Researcher: A tyrosine stands near the end of a helix on my target, the DNA/RNA-binding protein Alba from a Candidatus Bathyarchaeota archaeon. My 88-residue minibinder is modelled against it.

Target, possibly a single domain: MPESASILVGKKPVLNYVMACLTLFYSGAKEVIIKARGRAISKAVSVAEALRRGFLTDIKIKNINIGTEQVQPKDRPTPVNVSTIEITLTR

Starting binder: QKEEEVKEEIVEKALEEAEEKLGKLGSKRIRKLSKQFLRILTQISLEEAIEAIEETLKHVKNPANPVIYIFVKLLSSLLKKAEKKAKQ

The two are predicted to dock like this:
Amino acid sequence: MPESASILVGKKPVLNYVMACLTLFYSGAKEVIIKARGRAISKAVSVAEALRRGFLTDIKIKNINIGTEQVQPKDRPTPVNVSTIEITLTR
Amino acid sequence: QKEEEVKEEIVEKALEEAEEKLGKLGSKRIRKLSKQFLRILTQISLEEAIEAIEETLKHVKNPANPVIYIFVKLLSSLLKKAEKKAKQ
């Protein structure tokens, strides 16, 4: 398992992503990076907090990186700005 | 509920089969993971459990830890069999 692994949080339930993160950590990942854009950002925070408070109480939030990304929706002529987050969890 | 007992049996069976295929290597990790999985799987329906495990499999398809990969894959197979049987 690589030392660092990441997941992109989408529309599925929080617990789906919690299970994926658990599996990555138990597979040997030293860091798991939870990534999200726009309205998925709140869910990414929920995933990180569920892991830390309820499943792996010894993990730490090493870094939180926020930003902006330009994306080109297929139904629009110009790019739009979307907020982003990357939450790095380490054991 | 009876569905919770079925999920417990499925997780234990997947654990036992994974340990048989690869011996006891990594057994402590998969036993801990199985306990964490049970805490989640007993809160959701069988259909939701299958979706969660399938999402998990996307992230371990290139496994550096074959015991974990085999455990999760066996769990997916057994959950799907249980869902199919329940619909009959």

Modeller: That tyrosine is the target's Y26, and the binder's second and third helices lie along the helix that carries it. All structures and binding effects here are computed estimates that still await experimental confirmation. Each mutant is compared with the parent, meaning the best design so far.

Researcher: Does the mutant with L to F at position 33 and E to Y at position 55 retain less affinity than the parent?

Modeller: Yes, it is predicted to retain less, so the parent stays. The binder's F33, in helix 2, meets the target's L22, T23 and Y26 just as leucine does. In helix 3, a glancing glutamate becomes a tyrosine resting on the target's I7, K12, Y17 and A20. However, the binder's H59 loses the target's A20, and its R29 nears the target's like-charged R91, which may offset the added contact.

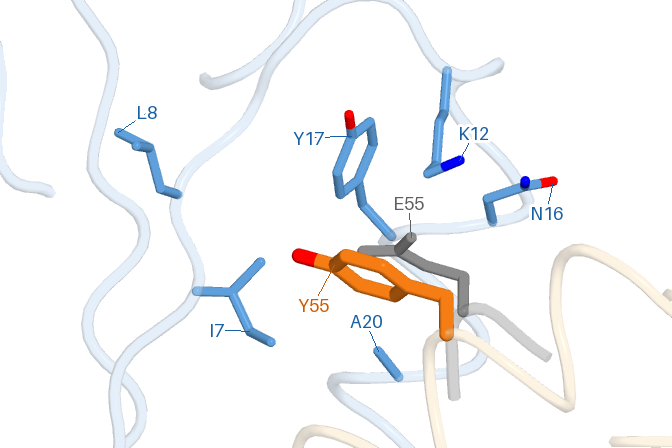
E to Y at binder position 55 near the target's I7, K12, Y17 and A20, with the old side chain gray, the new one orange and target residues blue. Each close-up shows one of several predicted models, with close polar atoms joined by dashes; only those that persist from model to model count as bonds in the text.

Researcher: Is I to V at position 40 with V to Q at position 72 worth synthesizing for tighter binding?

Modeller: No, it is predicted to bind far worse, with no reliable placement on the target. The parent's I40, in helix 2, fills a hydrophobic patch formed by the target's L15, M19 and F55, while V72 in helix 4 only grazes the target's T23. Shortening one and making the other polar could weaken both the interface and the fold.

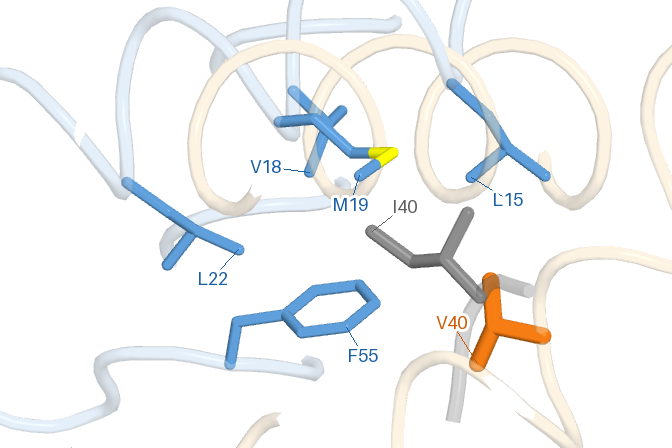
I to V at position 40, overlaid on the parent's pose beside the target's L15, M19 and F55.

Researcher: Briefly: L to N at position 33, E to Q at position 51, and binding?

Modeller: Severely impaired in the prediction, with no dependable pose. Asparagine puts a polar amide where leucine covers the target's L22, T23 and Y26. Neutral glutamine cannot keep the salt bridge from the binder's helix 3 to the target's K12. Either could contribute.

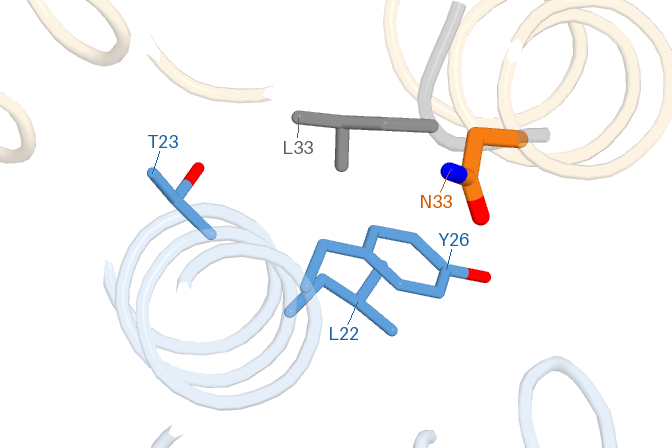
L to N at position 33, with the target's L22, T23 and Y26.

Researcher: Could R to F at position 29 with I to L at position 40 boost binding?

Modeller: No, predicted binding falls sharply. The parent's R29, in helix 2, lies against the target's Y26 and hydrogen-bonds to its backbone. Phenylalanine cannot make that bond and hardly reaches the ring. L40 keeps isoleucine's partners and adds the target's V18, so touching more residues need not mean fitting better.

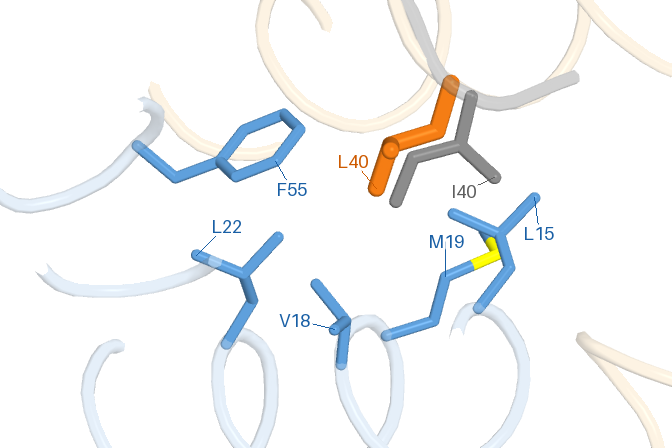
I to L at position 40, among the target's L15, V18, M19 and F55.

Researcher: Does F to L at position 37 with I to V at position 40 leave less affinity?

Modeller: Yes, the modelled affinity is lower. L37, in helix 2, still meets the target's M19, and V40 keeps the target's L15, M19 and F55. The partners are the same, but both side chains are smaller and may fill the space around that methionine less completely.

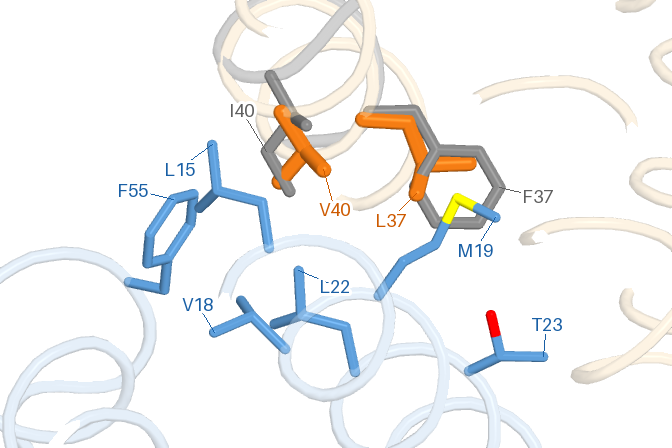
F to L at position 37 and I to V at position 40, with the target's L15, M19 and F55.

Researcher: Is I to P at position 40 with I to A at position 68 worth making?

Modeller: No, expect much weaker binding. P40 loses the target's L15, and proline lacks the backbone NH that a helix needs. In helix 4, A68 keeps the target's Y26 but no longer reaches S27. New contacts elsewhere, including a hydrogen bond from the binder's Q36 to the target's Y26, apparently fail to compensate.

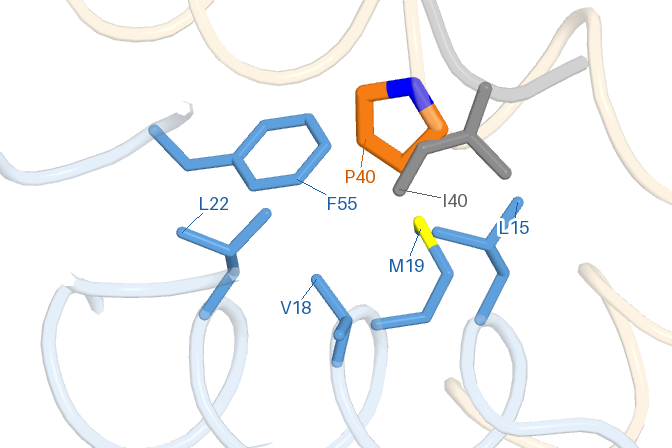
I to P at position 40, with the target's L15, M19 and F55.

Researcher: What does R to F at position 29 with I to V at position 40 do to binding?

Modeller: It impairs predicted binding. F29 rests on the target's Y26 without arginine's hydrogen bond, and V40 keeps isoleucine's partners. The drop is smaller than with F29 and L40, so in this background valine beats leucine. Perhaps the patch prefers branching next to the backbone, which valine shares with isoleucine.

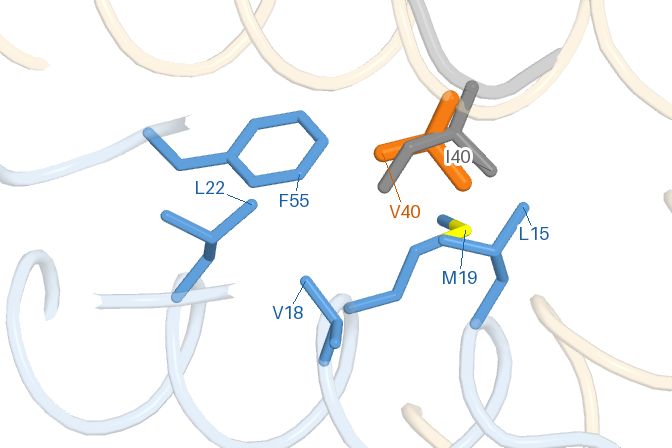
I to V at position 40, facing the target's L15, V18, M19 and F55.

Researcher: Could Q to N at position 36 with T to V at position 56 strengthen binding?

Modeller: No, predicted binding stays about level, and the parent remains. In helix 2, Q36 touches the target's Y26 and F55 and hydrogen-bonds to the F55 backbone. The shorter asparagine bonds to Y26 instead. In helix 3, V56 keeps the target's T23 and trades A20 for M19. The salt bridge to the target's K12 also disappears, so it may be dispensable or offset here.

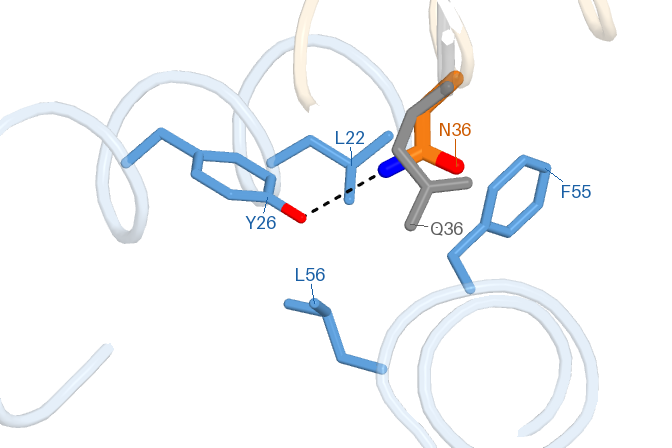
Q to N at position 36, with the target's Y26 and F55.

Researcher: Does the mutant with L to S at position 33 and A to L at position 64 retain less affinity?

Modeller: Yes, far less is predicted, and its position on the target is uncertain. The parent's A64 is a loop residue touching the target's M1, where leucine might crowd. Serine removes most of the hydrophobic cover over the target's L22, T23 and Y26. Both polar replacements at binder position 33 accompany a lost pose, which suggests it needs a nonpolar side chain, though neither is tested alone.

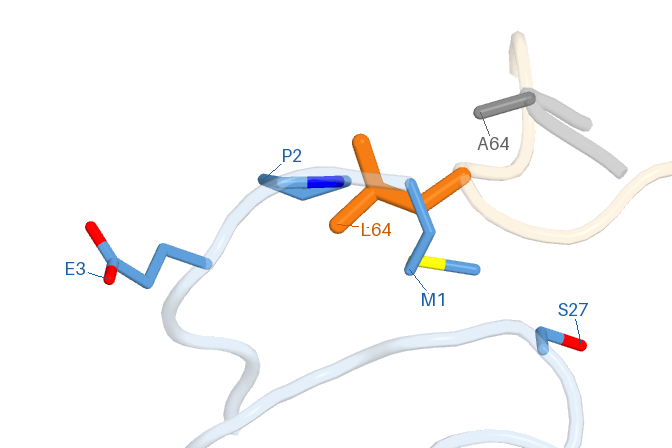
A to L at position 64, superimposed on the parent's pose near the target's M1, P2 and S27.

Researcher: For tighter binding, should I synthesize A to S at position 64 with I to V at position 68?

Modeller: Probably not, since computed binding looks unchanged. S64 only brushes the target's M1 and S27, while V68 keeps isoleucine's contacts with the target's Y26 and S27. This edge seems to tolerate small substitutions, and neither is kept.

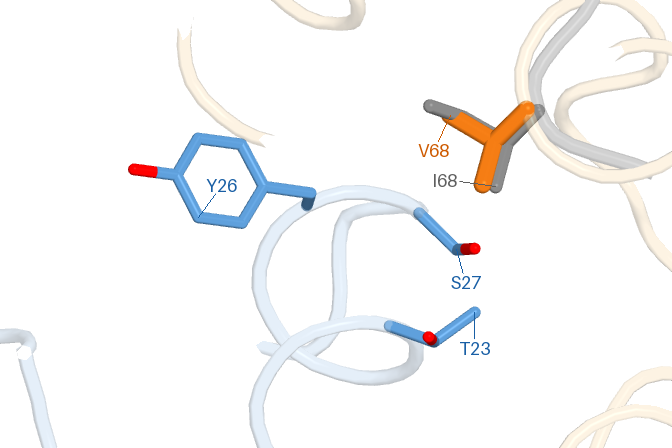
I to V at position 68, with the target's T23, Y26 and S27.

Researcher: Briefly: G to H at position 26, H to A at position 59, and binding?

Modeller: No real effect is predicted, so the parent stands. Binder position 26 is in a loop and makes no lasting target contact either way. In helix 3, A59 keeps the target's L24 but gives up I7 and A20, suggesting that histidine's contacts there contribute little.

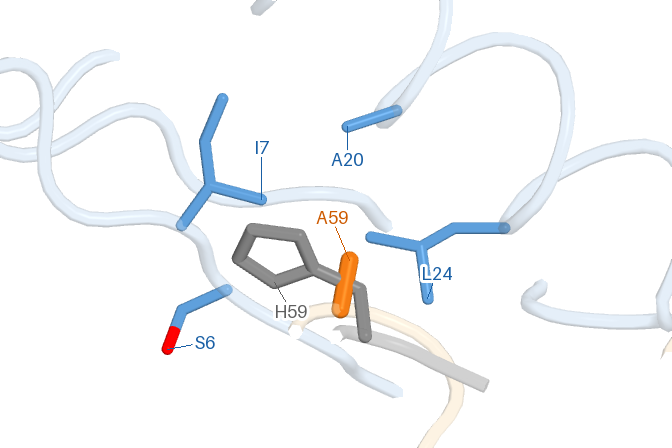
H to A at position 59, with the target's I7, A20 and L24.

Researcher: Could I to M at position 44 with E to H at position 55 boost binding?

Modeller: Yes, it is predicted to boost binding, and this mutant becomes the parent. The binder's H55 settles against the target's K12 and Y17, which glutamate only skims. M44, in a loop, remains marginal near the target's L15 and N16, but neighbouring Q43 gains contact with that L15. A compact polar ring may suit this partly polar edge. The earlier mutant containing Y55 fares worse, so not every ring assures a gain, and neither change here can take sole credit.

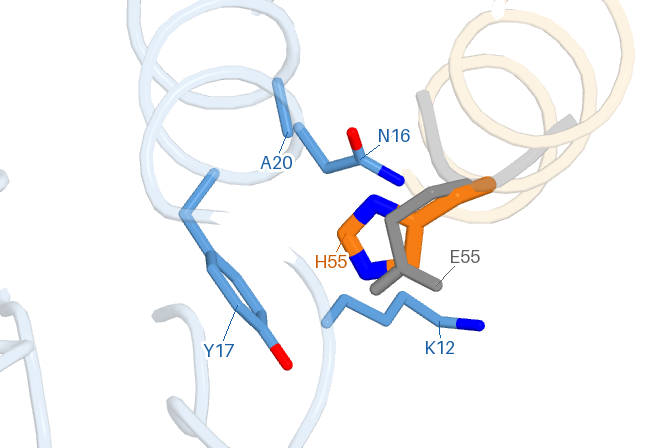
E to H at position 55, with the target's K12, N16 and Y17.

Researcher: Does Q to V at position 36 with I to F at position 53 retain less affinity than this parent?

Modeller: Yes, less is predicted, so both are dropped. V36 touches the target's L22 and F55 but cannot make glutamine's hydrogen bond. F53, in helix 3, still meets the target's M19, yet the binder's L41 loses that methionine and its L33 loses the target's L22. The missing bond, or repacking around the bulkier ring, could be responsible.

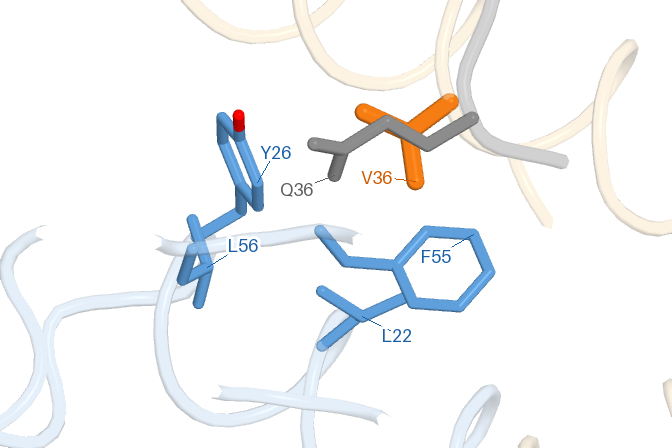
Q to V at position 36, with the target's L22, Y26 and F55.

Researcher: Is K to L at position 32 with I to V at position 68 worth synthesizing?

Modeller: Probably not, as predicted binding is about the same and the parent stays. L32, in helix 2, leans on the target's Y26 as lysine does. V68 keeps that tyrosine and adds the target's S27. The positive charge at binder position 32 appears unnecessary.

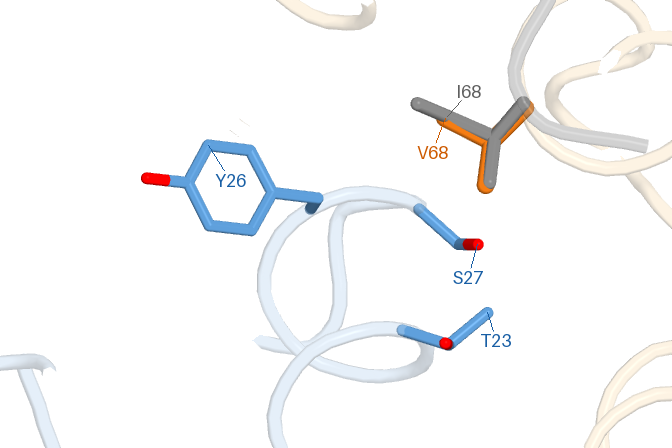
I to V at position 68, beside the target's Y26 and S27.

Researcher: And the effect of F to H at position 37 with A to Q at position 52?

Modeller: Predicted binding is badly impaired, with no trustworthy pose. Histidine makes the ring against the target's M19 smaller and polar. In helix 3, A52 sits just within reach of the target's N16 and M19, where glutamine may be too long. Both could disturb the methionine's surroundings.

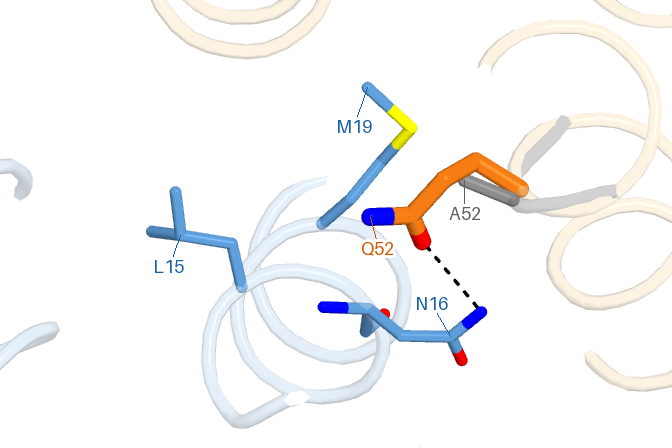
A to Q at position 52, with the target's L15, N16 and M19.

Researcher: Could F to K at position 37 with N to F at position 65 improve binding?

Modeller: No, it likely reduces binding greatly, and no convincing pose emerges. Lysine brings a charge to the hydrophobic contact with the target's M19, and burying a charge is usually costly. Phenylalanine replaces a small polar loop residue lying against the target's S27. The two effects cannot be separated.

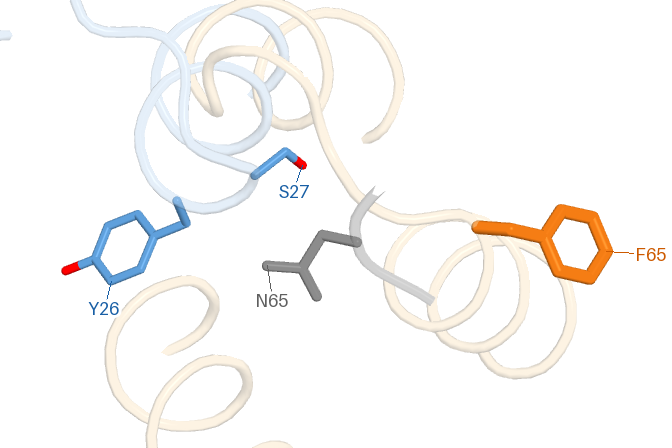
N to F at position 65, placed on the parent's pose by the target's Y26 and S27.

Researcher: Does I to T at position 53 with N to W at position 65 leave less affinity?

Modeller: Yes, much less in the prediction. The smaller, polar T53 loses steady contact with the target's M19, and the binder's L33 slips off the target's L22. W65 meets the target's S27, like asparagine, with no new partner for its bulk. Looser packing around the methionine is plausible, though a strained loop is also possible.

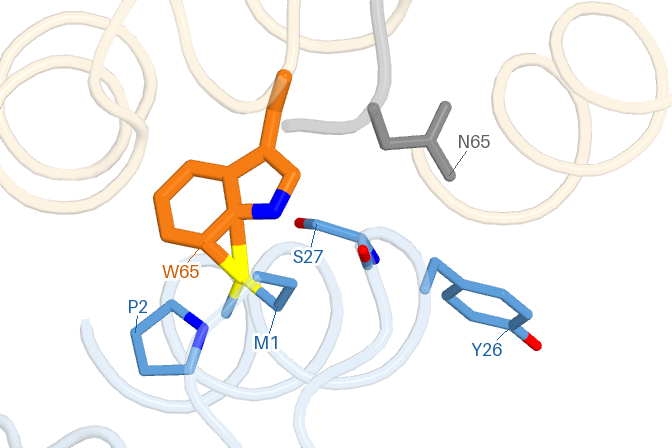
N to W at position 65, with the target's M1, P2, Y26 and S27.

Researcher: Is K to E at position 32 with P to S at position 63 worth making for tighter binding?

Modeller: Yes, likely worth it: predicted binding improves, and both changes are kept. E32 rests on the target's Y26 as lysine does. In the loop, S63 lightly touches the target's M1, P2, A5 and L24, whereas proline has no steady contact. Farther away, the binder's E51 and H55 both engage the target's N16, E51 through a hydrogen bond, while Q43 leaves the target's L15. A freer loop may let helix 3 settle, but the local contacts do not explain the gain.

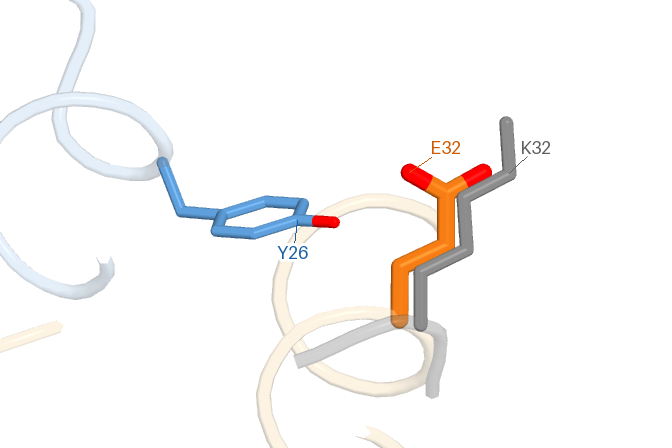
K to E at position 32, with the target's Y26.

Researcher: Which design is best overall?

Modeller: That one, carrying E32, M44, H55 and S63. Its interface is modelled with confidence, and it is predicted to bind far better than the start.

Final binder: QKEEEVKEEIVEKALEEAEEKLGKLGSKRIRELSKQFLRILTQMSLEEAIEAIEHTLKHVKNSANPVIYIFVKLLSSLLKKAEKKAKQ

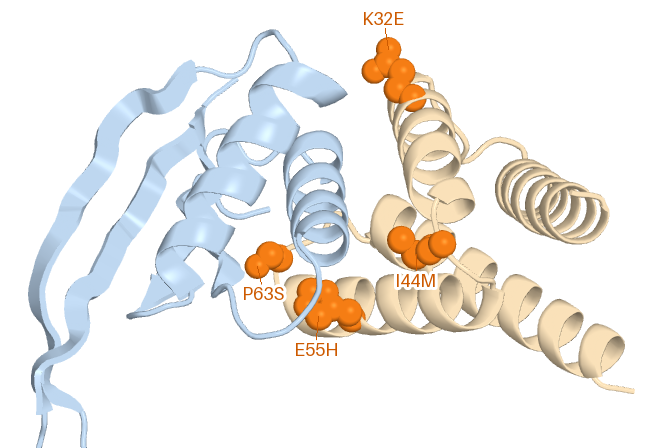
The final complex, with the target pale blue, the binder pale orange and the side chains that differ from the start as orange spheres.

Researcher: So what does this target want from a binder?

Modeller: With the caution that all these changes come in pairs, the predictions favor a closely fitted hydrophobic centre. The binder's F37, I40, L41 and I53 surround the target's M19, with I40 also reaching L15 and F55, and the binder's L33 covers the target's L22, T23 and Y26.

Around that centre, they favor hydrogen-bonding side chains at binder positions 29 and 36, with R39 retained against the target's G54 backbone, and E51 and H55 facing the target's K12, N16 and Y17. The best design also pairs E32 with S63, while binder positions 59 and 68 tolerate smaller residues.

They argue against polar residues at binder positions 33, 37 and 53, replacing I40, and bulky side chains at loop positions 64 and 65.